# Mutating a helical minibinder against a cupin domain

The surface covered by the binder comprised several β-strands and their neighbouring loops on a cupin domain-containing protein from Myxococcota. The binder was a 67-residue miniprotein with three helices. All structures and effects described here were computed, and none was confirmed by experiment.

Target sequence: MQIGRGEPSVRDNLFGGAGTVLVWDLLGARSAAPFTAVLACELSEAGSVGRHSQQRDAEIVIGLTGCGEAKVDGRALPFGPGAVIHLPLGAALELVNERTDAPLRYLIIKANSPG

Starting binder: SRREERKEAYREFKKRVKKRFEEISESLSEEQAEIVRDVLFVLEEYLPDFRGAVDEVLEFFKKLAKR

The two are predicted to dock like this:
Amino acid sequence: MQIGRGEPSVRDNLFGGAGTVLVWDLLGARSAAPFTAVLACELSEAGSVGRHSQQRDAEIVIGLTGCGEAKVDGRALPFGPGAVIHLPLGAALELVNERTDAPLRYLIIKANSPG
Amino acid sequence: SRREERKEAYREFKKRVKKRFEEISESLSEEQAEIVRDVLFVLEEYLPDFRGAVDEVLEFFKKLAKR
Repeated sequence: MQIGRGEPSVRDNLFGGAGTVLVWDLLGARSAAPFTAVLACELSEAGSVGRHSQQRDAEIVIGLTGCGEAKVDGRALPFGPGAVIHLPLGAALELVNERTDAPLRYLIIKANSPG
Repeated sequence: SRREERKEAYREFKKRVKKRFEEISESLSEEQAEIVRDVLFVLEEYLPDFRGAVDEVLEFFKKLAKR
């Protein structure tokens, strides 16, 4: 089952990781500050998203299906259905899909973090 | 049974989501509310059995809407 609707963006070797991430933009052309992105994502079997820091927005990452691991500022956490990771500005994230037979699917919500 | 427990958990999850959304909705713009509803719709599709994630997501949106 497709996690998003329409054509996804395809990101190979995202942030130096392995495999492919399919990204569906659920926010689209809508504008509702402070939200800047709502993304449905699918990381390929045995794939990974390399270490990257939140530069402009705070972010929540929510596990939907699959089985993997997230590292938040180097601290490893299990990541799968129902996991919720909050990433303030400057926080670093890595994701690994531990399955070789199923994608890791997750949701990303980004928002400006004004004081 | 496990199937019946999942059905009850799903109903309770939806009830909590609705209640929590209503509690924060007066501080949301219509545009913010649309985005939150879309997120909740995706969560409902994929996480009917998970009871805690929705509360954390709604708290995140509540903090953002508190401006």

Each candidate was made from the running best and compared with it. Mutations always refer to the binder. The starting design, the first running best, could not be placed reliably on the target, so its residues had no assignable contacts.

## E31R + V39R + E45D + E56H

The first candidate altered three positions in helix 2 and one in helix 3. It was less likely to bind, by the model, and was discarded. Its placement stayed uncertain, leaving no contacts to explain the decline.

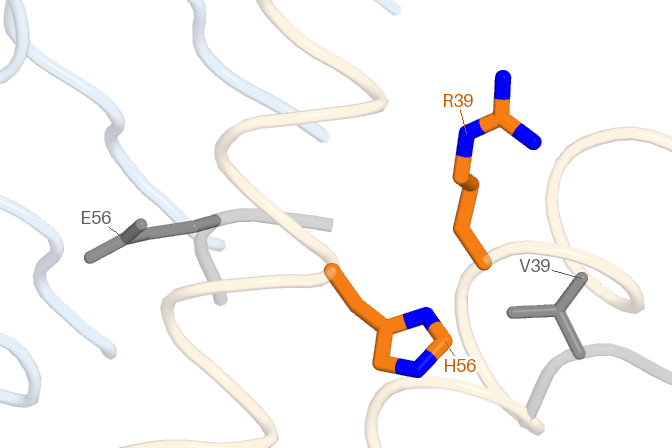
V39R and E56H, with the old binder overlaid on the new pose and old side chains gray, new ones orange and target residues blue, although none lies near enough to appear here. Each close-up shows one of several predicted models, with close polar atoms joined by dashes; a bond that most other predictions lack is treated as absent in the text.

## I35K + E45N + L47F + E56R

Basic residues entered helices 2 and 3, alongside an amide at 45 and an aromatic ring in the loop between them. The combination was predicted to be deleterious, again without a defined interface.

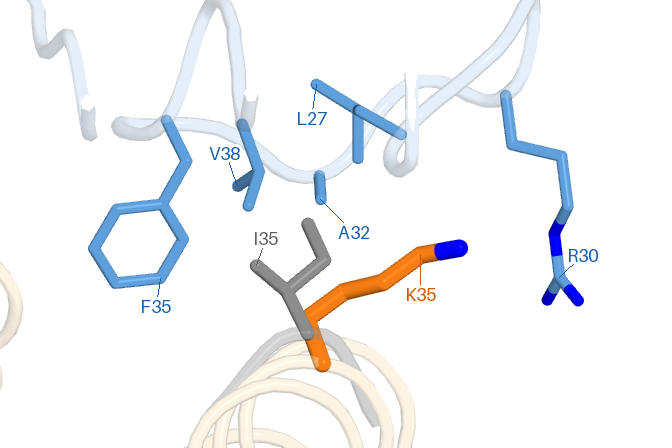
I35K beside target L27, R30, F35 and V38.

## V42R + L64V

This candidate put a charge in helix 2 and shortened a hydrophobic side chain in helix 3. The predicted effect was neutral and the pose remained unresolved, so the starting design was retained.

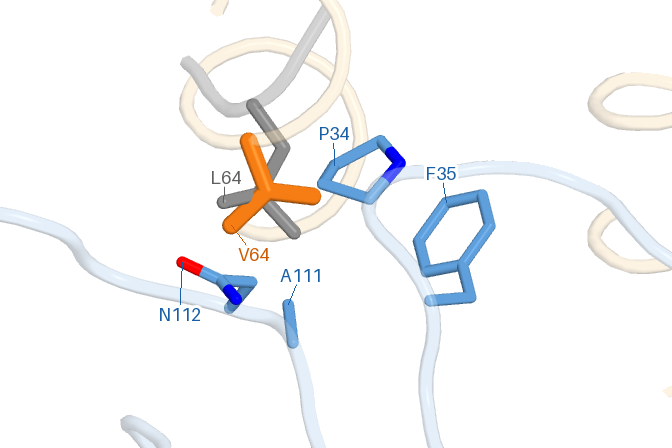
L64V with target P34, F35, A111 and N112.

## E8K + Q32E + Y46E + E56A

A charge reversal in helix 1 accompanied two new acids in helix 2 and an alanine in helix 3. By the model, binding became less likely. With no dependable pose, the cause could not be traced.

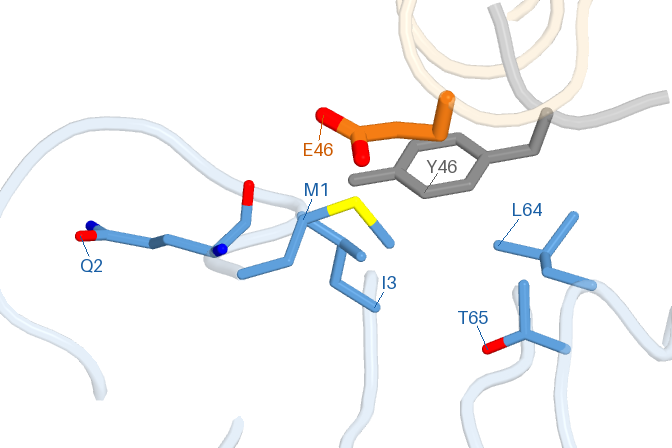
Y46E near target M1, I3, L64 and T65.

## Y46V + F60M

Aromatic residues in helices 2 and 3 gave way to non-aromatic ones. The pair was predicted to be deleterious, and the model again settled on no particular arrangement.

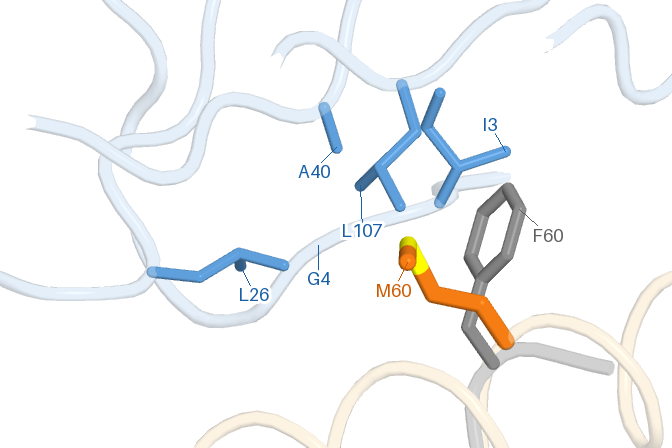
F60M, with the old binder overlaid on the new pose, near target I3, L26 and L107.

## I35Y + E56W

Here helices 2 and 3 each received a large aromatic residue. The candidate was less likely to bind, by the model, and still lacked a well-defined site.

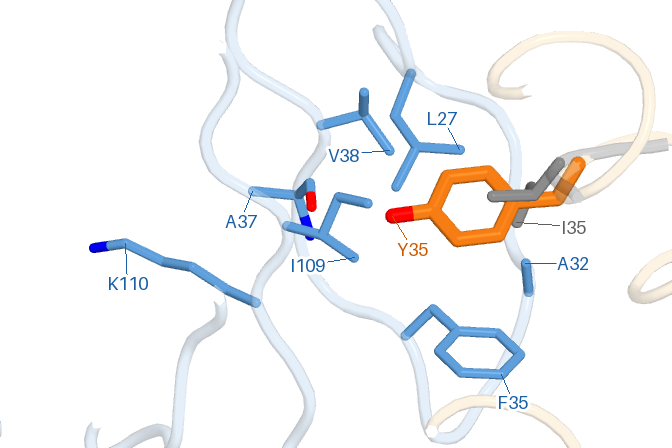
I35Y among target L27, F35, V38 and I109.

## L43W + E56V

Tryptophan replaced a leucine in helix 2, and valine replaced the glutamate in helix 3. This too was predicted to be deleterious, with no reliable contacts to show why. The starting design remained the running best.

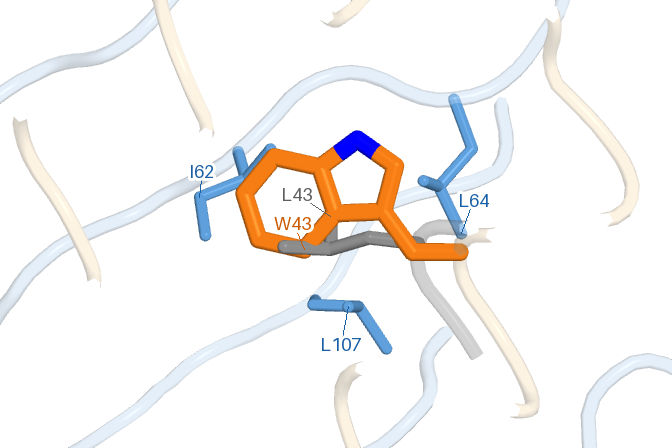
L43W beside target I62, L64 and L107.

## E56A + L64Y

Both mutations lay in helix 3, removing a charge and adding a ring at previously unplaced positions. The candidate was far more likely to bind, by the model, and became the running best.

An interface now emerged. Binder A56 rested against target V84, while binder Y64 lay against target F35, A58 and A111. Alanine plausibly suited a nonpolar neighbour better than glutamate had, and tyrosine offered a broad face to the target's phenylalanine. Neither mutation was tested alone, and E56A had already appeared in an unsuccessful combination.

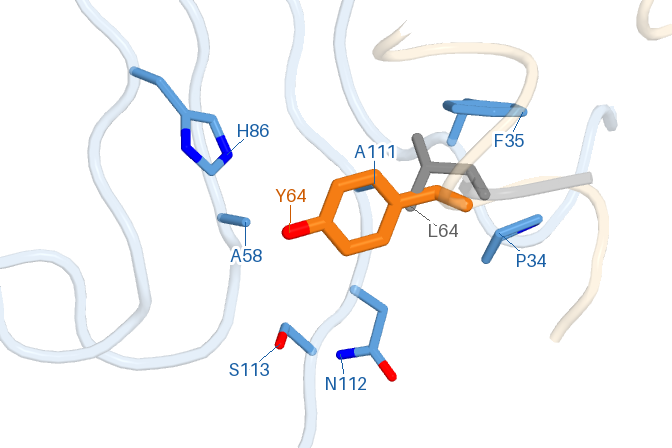
L64Y with target F35, A58, H86 and A111.

## L43M + A56S + F60M + Y64K

Binder L43 had grazed target I62, L64 and L107, and binder F60 had nestled among target F35, A58, E59, I60, H86, I109, K110 and A111. Binder A56 and Y64 held the contacts just described. Replacing all four was predicted to be strongly deleterious. The defined pose disappeared, perhaps because two rings were lost while polar groups arrived at hydrophobic contacts.

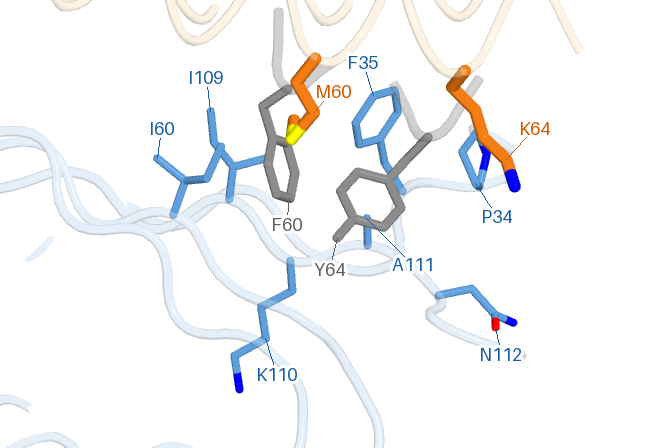
F60M and Y64K near target F35, I60, I109 and A111.

## V57I + F60H

In helix 3, V57 had touched target I62 and I109, beside the extensively engaged binder F60. With both mutated, binding was far less likely, by the model, and placement became uncertain. Histidine may have been too small and polar for the phenylalanine's site, although crowding by isoleucine could not be excluded.

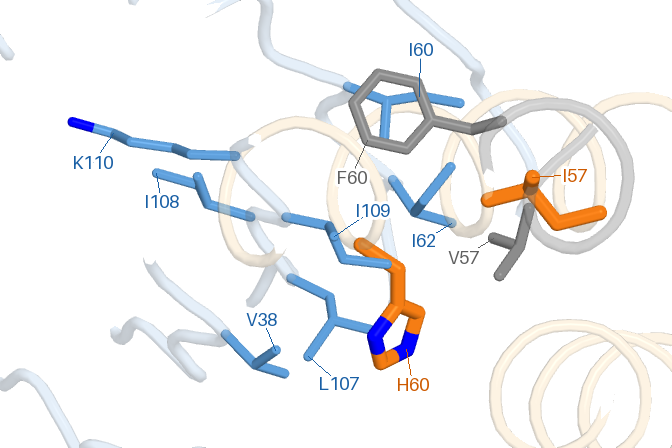
F60H and V57I, overlaid on the earlier pose, with target I60, I62 and I109.

## I24L + V39I + Y46F + L47I

Binder I24, in helix 1, had made no persistent target contact, whereas binder V39 had met target I109. Binder Y46 had covered target M1, I3, L64 and T65, and binder L47 had adjoined target L64, P81 and G82. The set was predicted to be beneficial and became the running best, retaining A56 and Y64.

Binder I39 additionally reached target V38, while binder F46 and I47 kept their predecessors' partners. Elsewhere, binder E31 gained a hydrogen bond to the backbone of target S31 and binder V42 met target L64, although binder V57 eased away from target I62 and binder F60 from target H86. Fuller nonpolar packing was a plausible explanation, but no single mutation could be credited.

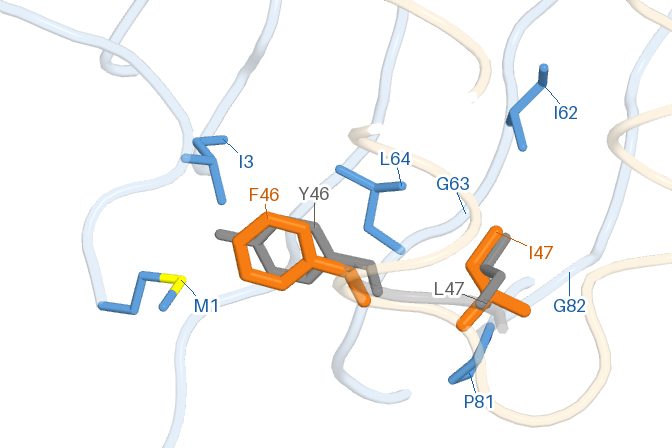
Y46F and L47I against target M1, I3, L64, P81 and G82.

## E8K + V57A

Binder E8 had no regular partner on the target, and binder V57 only brushed target I60, I62 and I109. The pair was predicted to be strongly deleterious. Alanine kept those faint contacts, but binder V42 lost target L107 and binder F46 lost target T65. These small shifts hardly explained so large a decline. Weaker support within the binder or the charge reversal might have contributed.

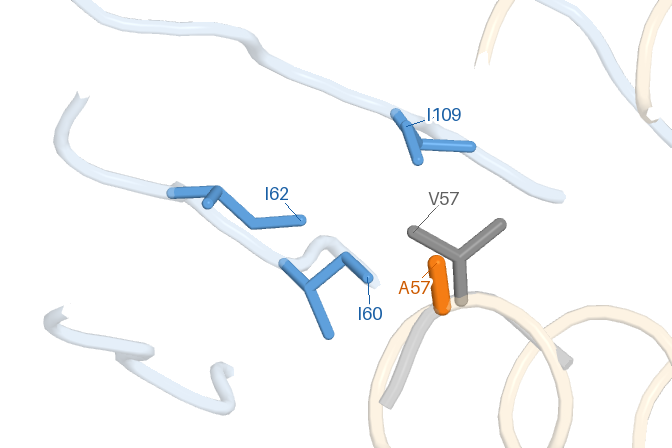
V57A near target I60, I62 and I109.

## Q32N + F46I

Binder Q32 had contacted target A32 and F35 and hydrogen-bonded to the backbone of target A33. At the other end of helix 2, F46 had spanned target M1, I3, L64 and T65. The candidate was much less likely to bind, by the model.

Asparagine preserved the glutamine's interactions, but isoleucine reached only target I3 and L64. Binder D38 and V42 gained contacts with the target's N-terminus, while V42 left target L64 and L107 and binder I35 left target R30. Losing the ring may have shifted the helix, though Q32N could also have mattered.

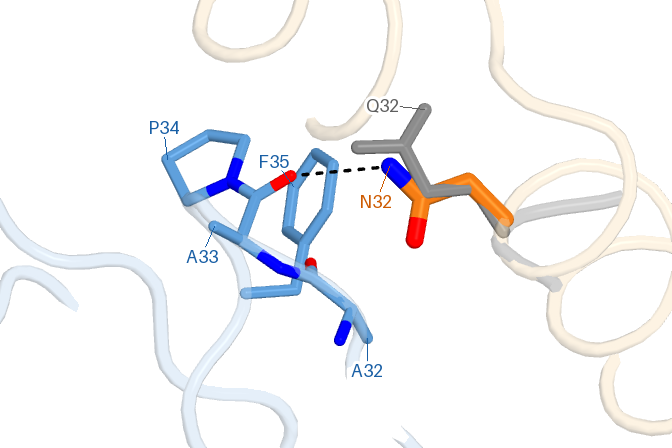
Q32N beside target A32, A33, P34 and F35.

## I47M + A53V

The binder's loop residue I47 had sat against target L64, P81 and G82, and A53 in helix 3 had skimmed target I62, G82 and V84. The predicted effect was deleterious.

Valine engaged those partners more fully, and binder F46 and V57 gained target Q2 and I109, respectively. However, methionine lost target G82, and binder V42, L43 and E45 lost target L64, I62 and M1, respectively. Extra bulk may have levered helix 2 away.

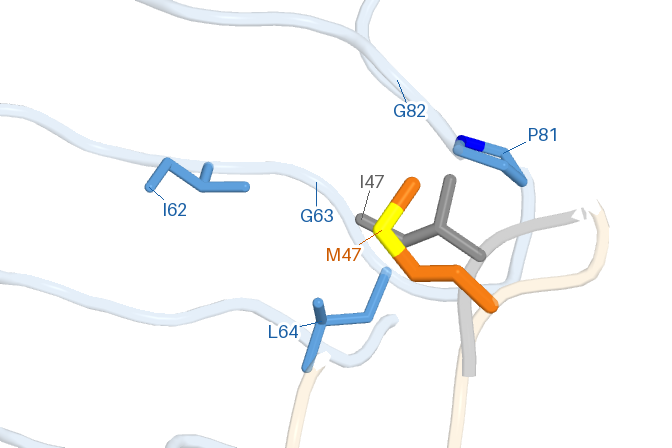
I47M with target L64, P81 and G82.

## L43W + F60Y

Binder L43 had leaned on target I62, and binder F60 had occupied its site around target F35, I60 and I109. Enlarging both made binding far less likely, by the model, and left no trustworthy pose. Tryptophan may have crowded the interface, or the tyrosine hydroxyl may have been buried without a partner.

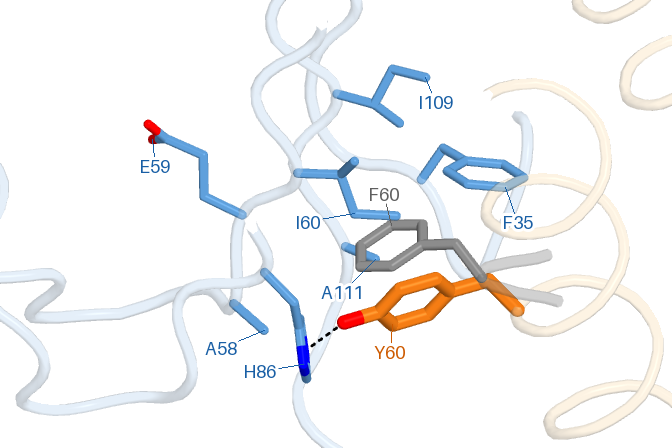
F60Y among target F35, A58, I60 and I109.

## R16E + V54G

Neither R16 in helix 1 nor V54 in helix 3 had consistently touched the target. Their replacement was predicted to be neutral and was not kept. The new residues also stayed off the interface, which probably explained the tolerance, while binder V57 gained contact with target I109.

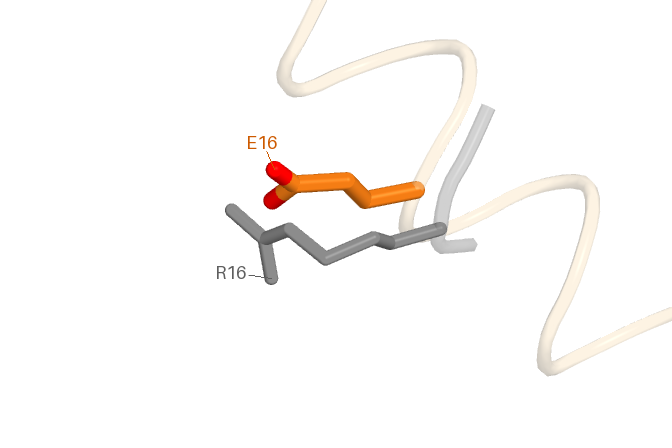
R16E, with no target residue near enough to be drawn.

## E31G + K66G

Binder E31 had touched target R30 and S31, hydrogen-bonding to the latter's backbone, while binder K66 had no stable target contact. By the model, the candidate was about as likely to bind as the running best, which was retained.

Glycine 31 lost the hydrogen bond and only grazed target S31 and A32. Binder I35 gained target L26 and V38, and binder V57 gained target I109. The bond was apparently dispensable, or offset by this packing.

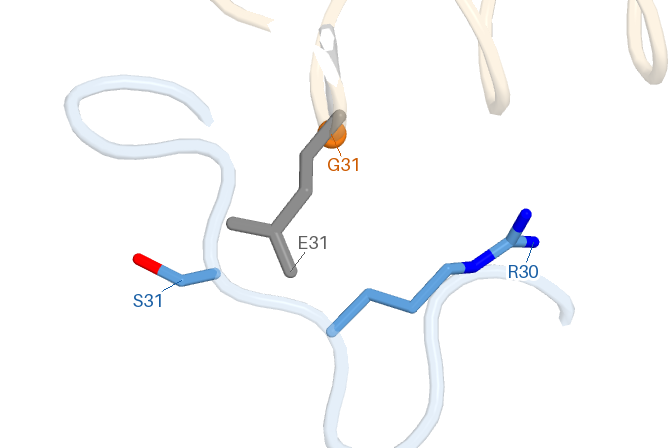
E31G beside target R30 and S31.

## I39L + G52N + F61Y + Y64L

Binder I39 had contacted target V38 and I109, and binder G52 had just reached target V84. Binder F61 and Y64 had shared target F35, with the former also meeting target I109 and the latter target A58 and A111. The mutations were predicted to be highly deleterious, and the defined interface vanished. Disturbing the aromatic cluster was a reasonable, though unisolated, explanation.

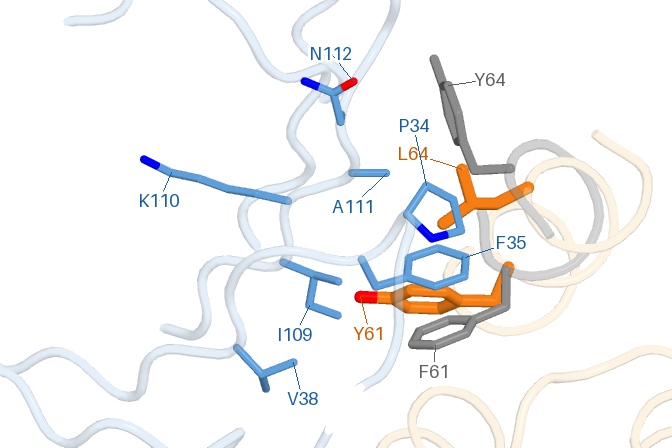
Y64L and F61Y, overlaid on the earlier pose, near target F35, V38, I109 and A111.

## The overall best design

The best design carried I24L + V39I + Y46F + L47I + E56A + L64Y. It had a confidently predicted interface and was far more likely to bind than the starting design, by the model.

Final binder: SRREERKEAYREFKKRVKKRFEELSESLSEEQAEIVRDILFVLEEFIPDFRGAVDAVLEFFKKYAKR

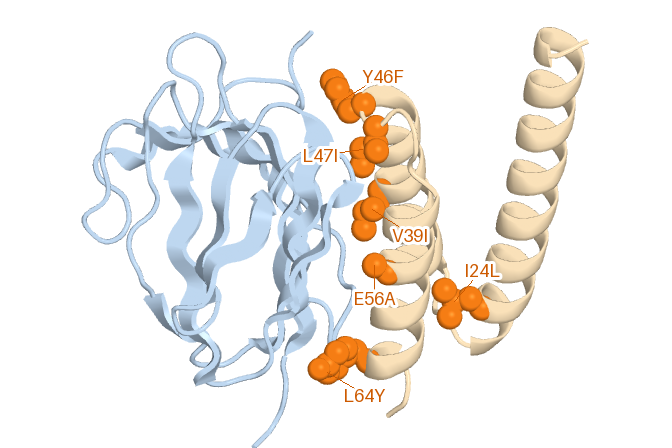
The whole final complex, with the target pale blue, the binder pale orange and the mutated side chains as orange spheres.

## What the predictions favored

The predictions favored a largely hydrophobic face on helices 2 and 3. Binder F60, F61 and Y64 supplied rings around target F35, I109 and A111, and binder F46 supplied another across target M1, I3 and L64. Between them, aliphatic residues at binder positions 35, 39, 42, 43 and 47 covered target L27, V38, I109, L107, I62 and L64, while a small alanine at binder 56 met target V84. At the rim, binder Q32 hydrogen-bonded to the target backbone and binder D38 formed a salt bridge with target R30, although the importance of neither was isolated.

Because mutations always came in groups, the cautions remained inferences. The predictions disfavored combinations that replaced F60, even with tyrosine, removed the ring at binder 46 or 64, added bulk at 43 or 53, or changed V57 in either direction. Binder positions 16, 31, 54 and 66 appeared to offer the most freedom.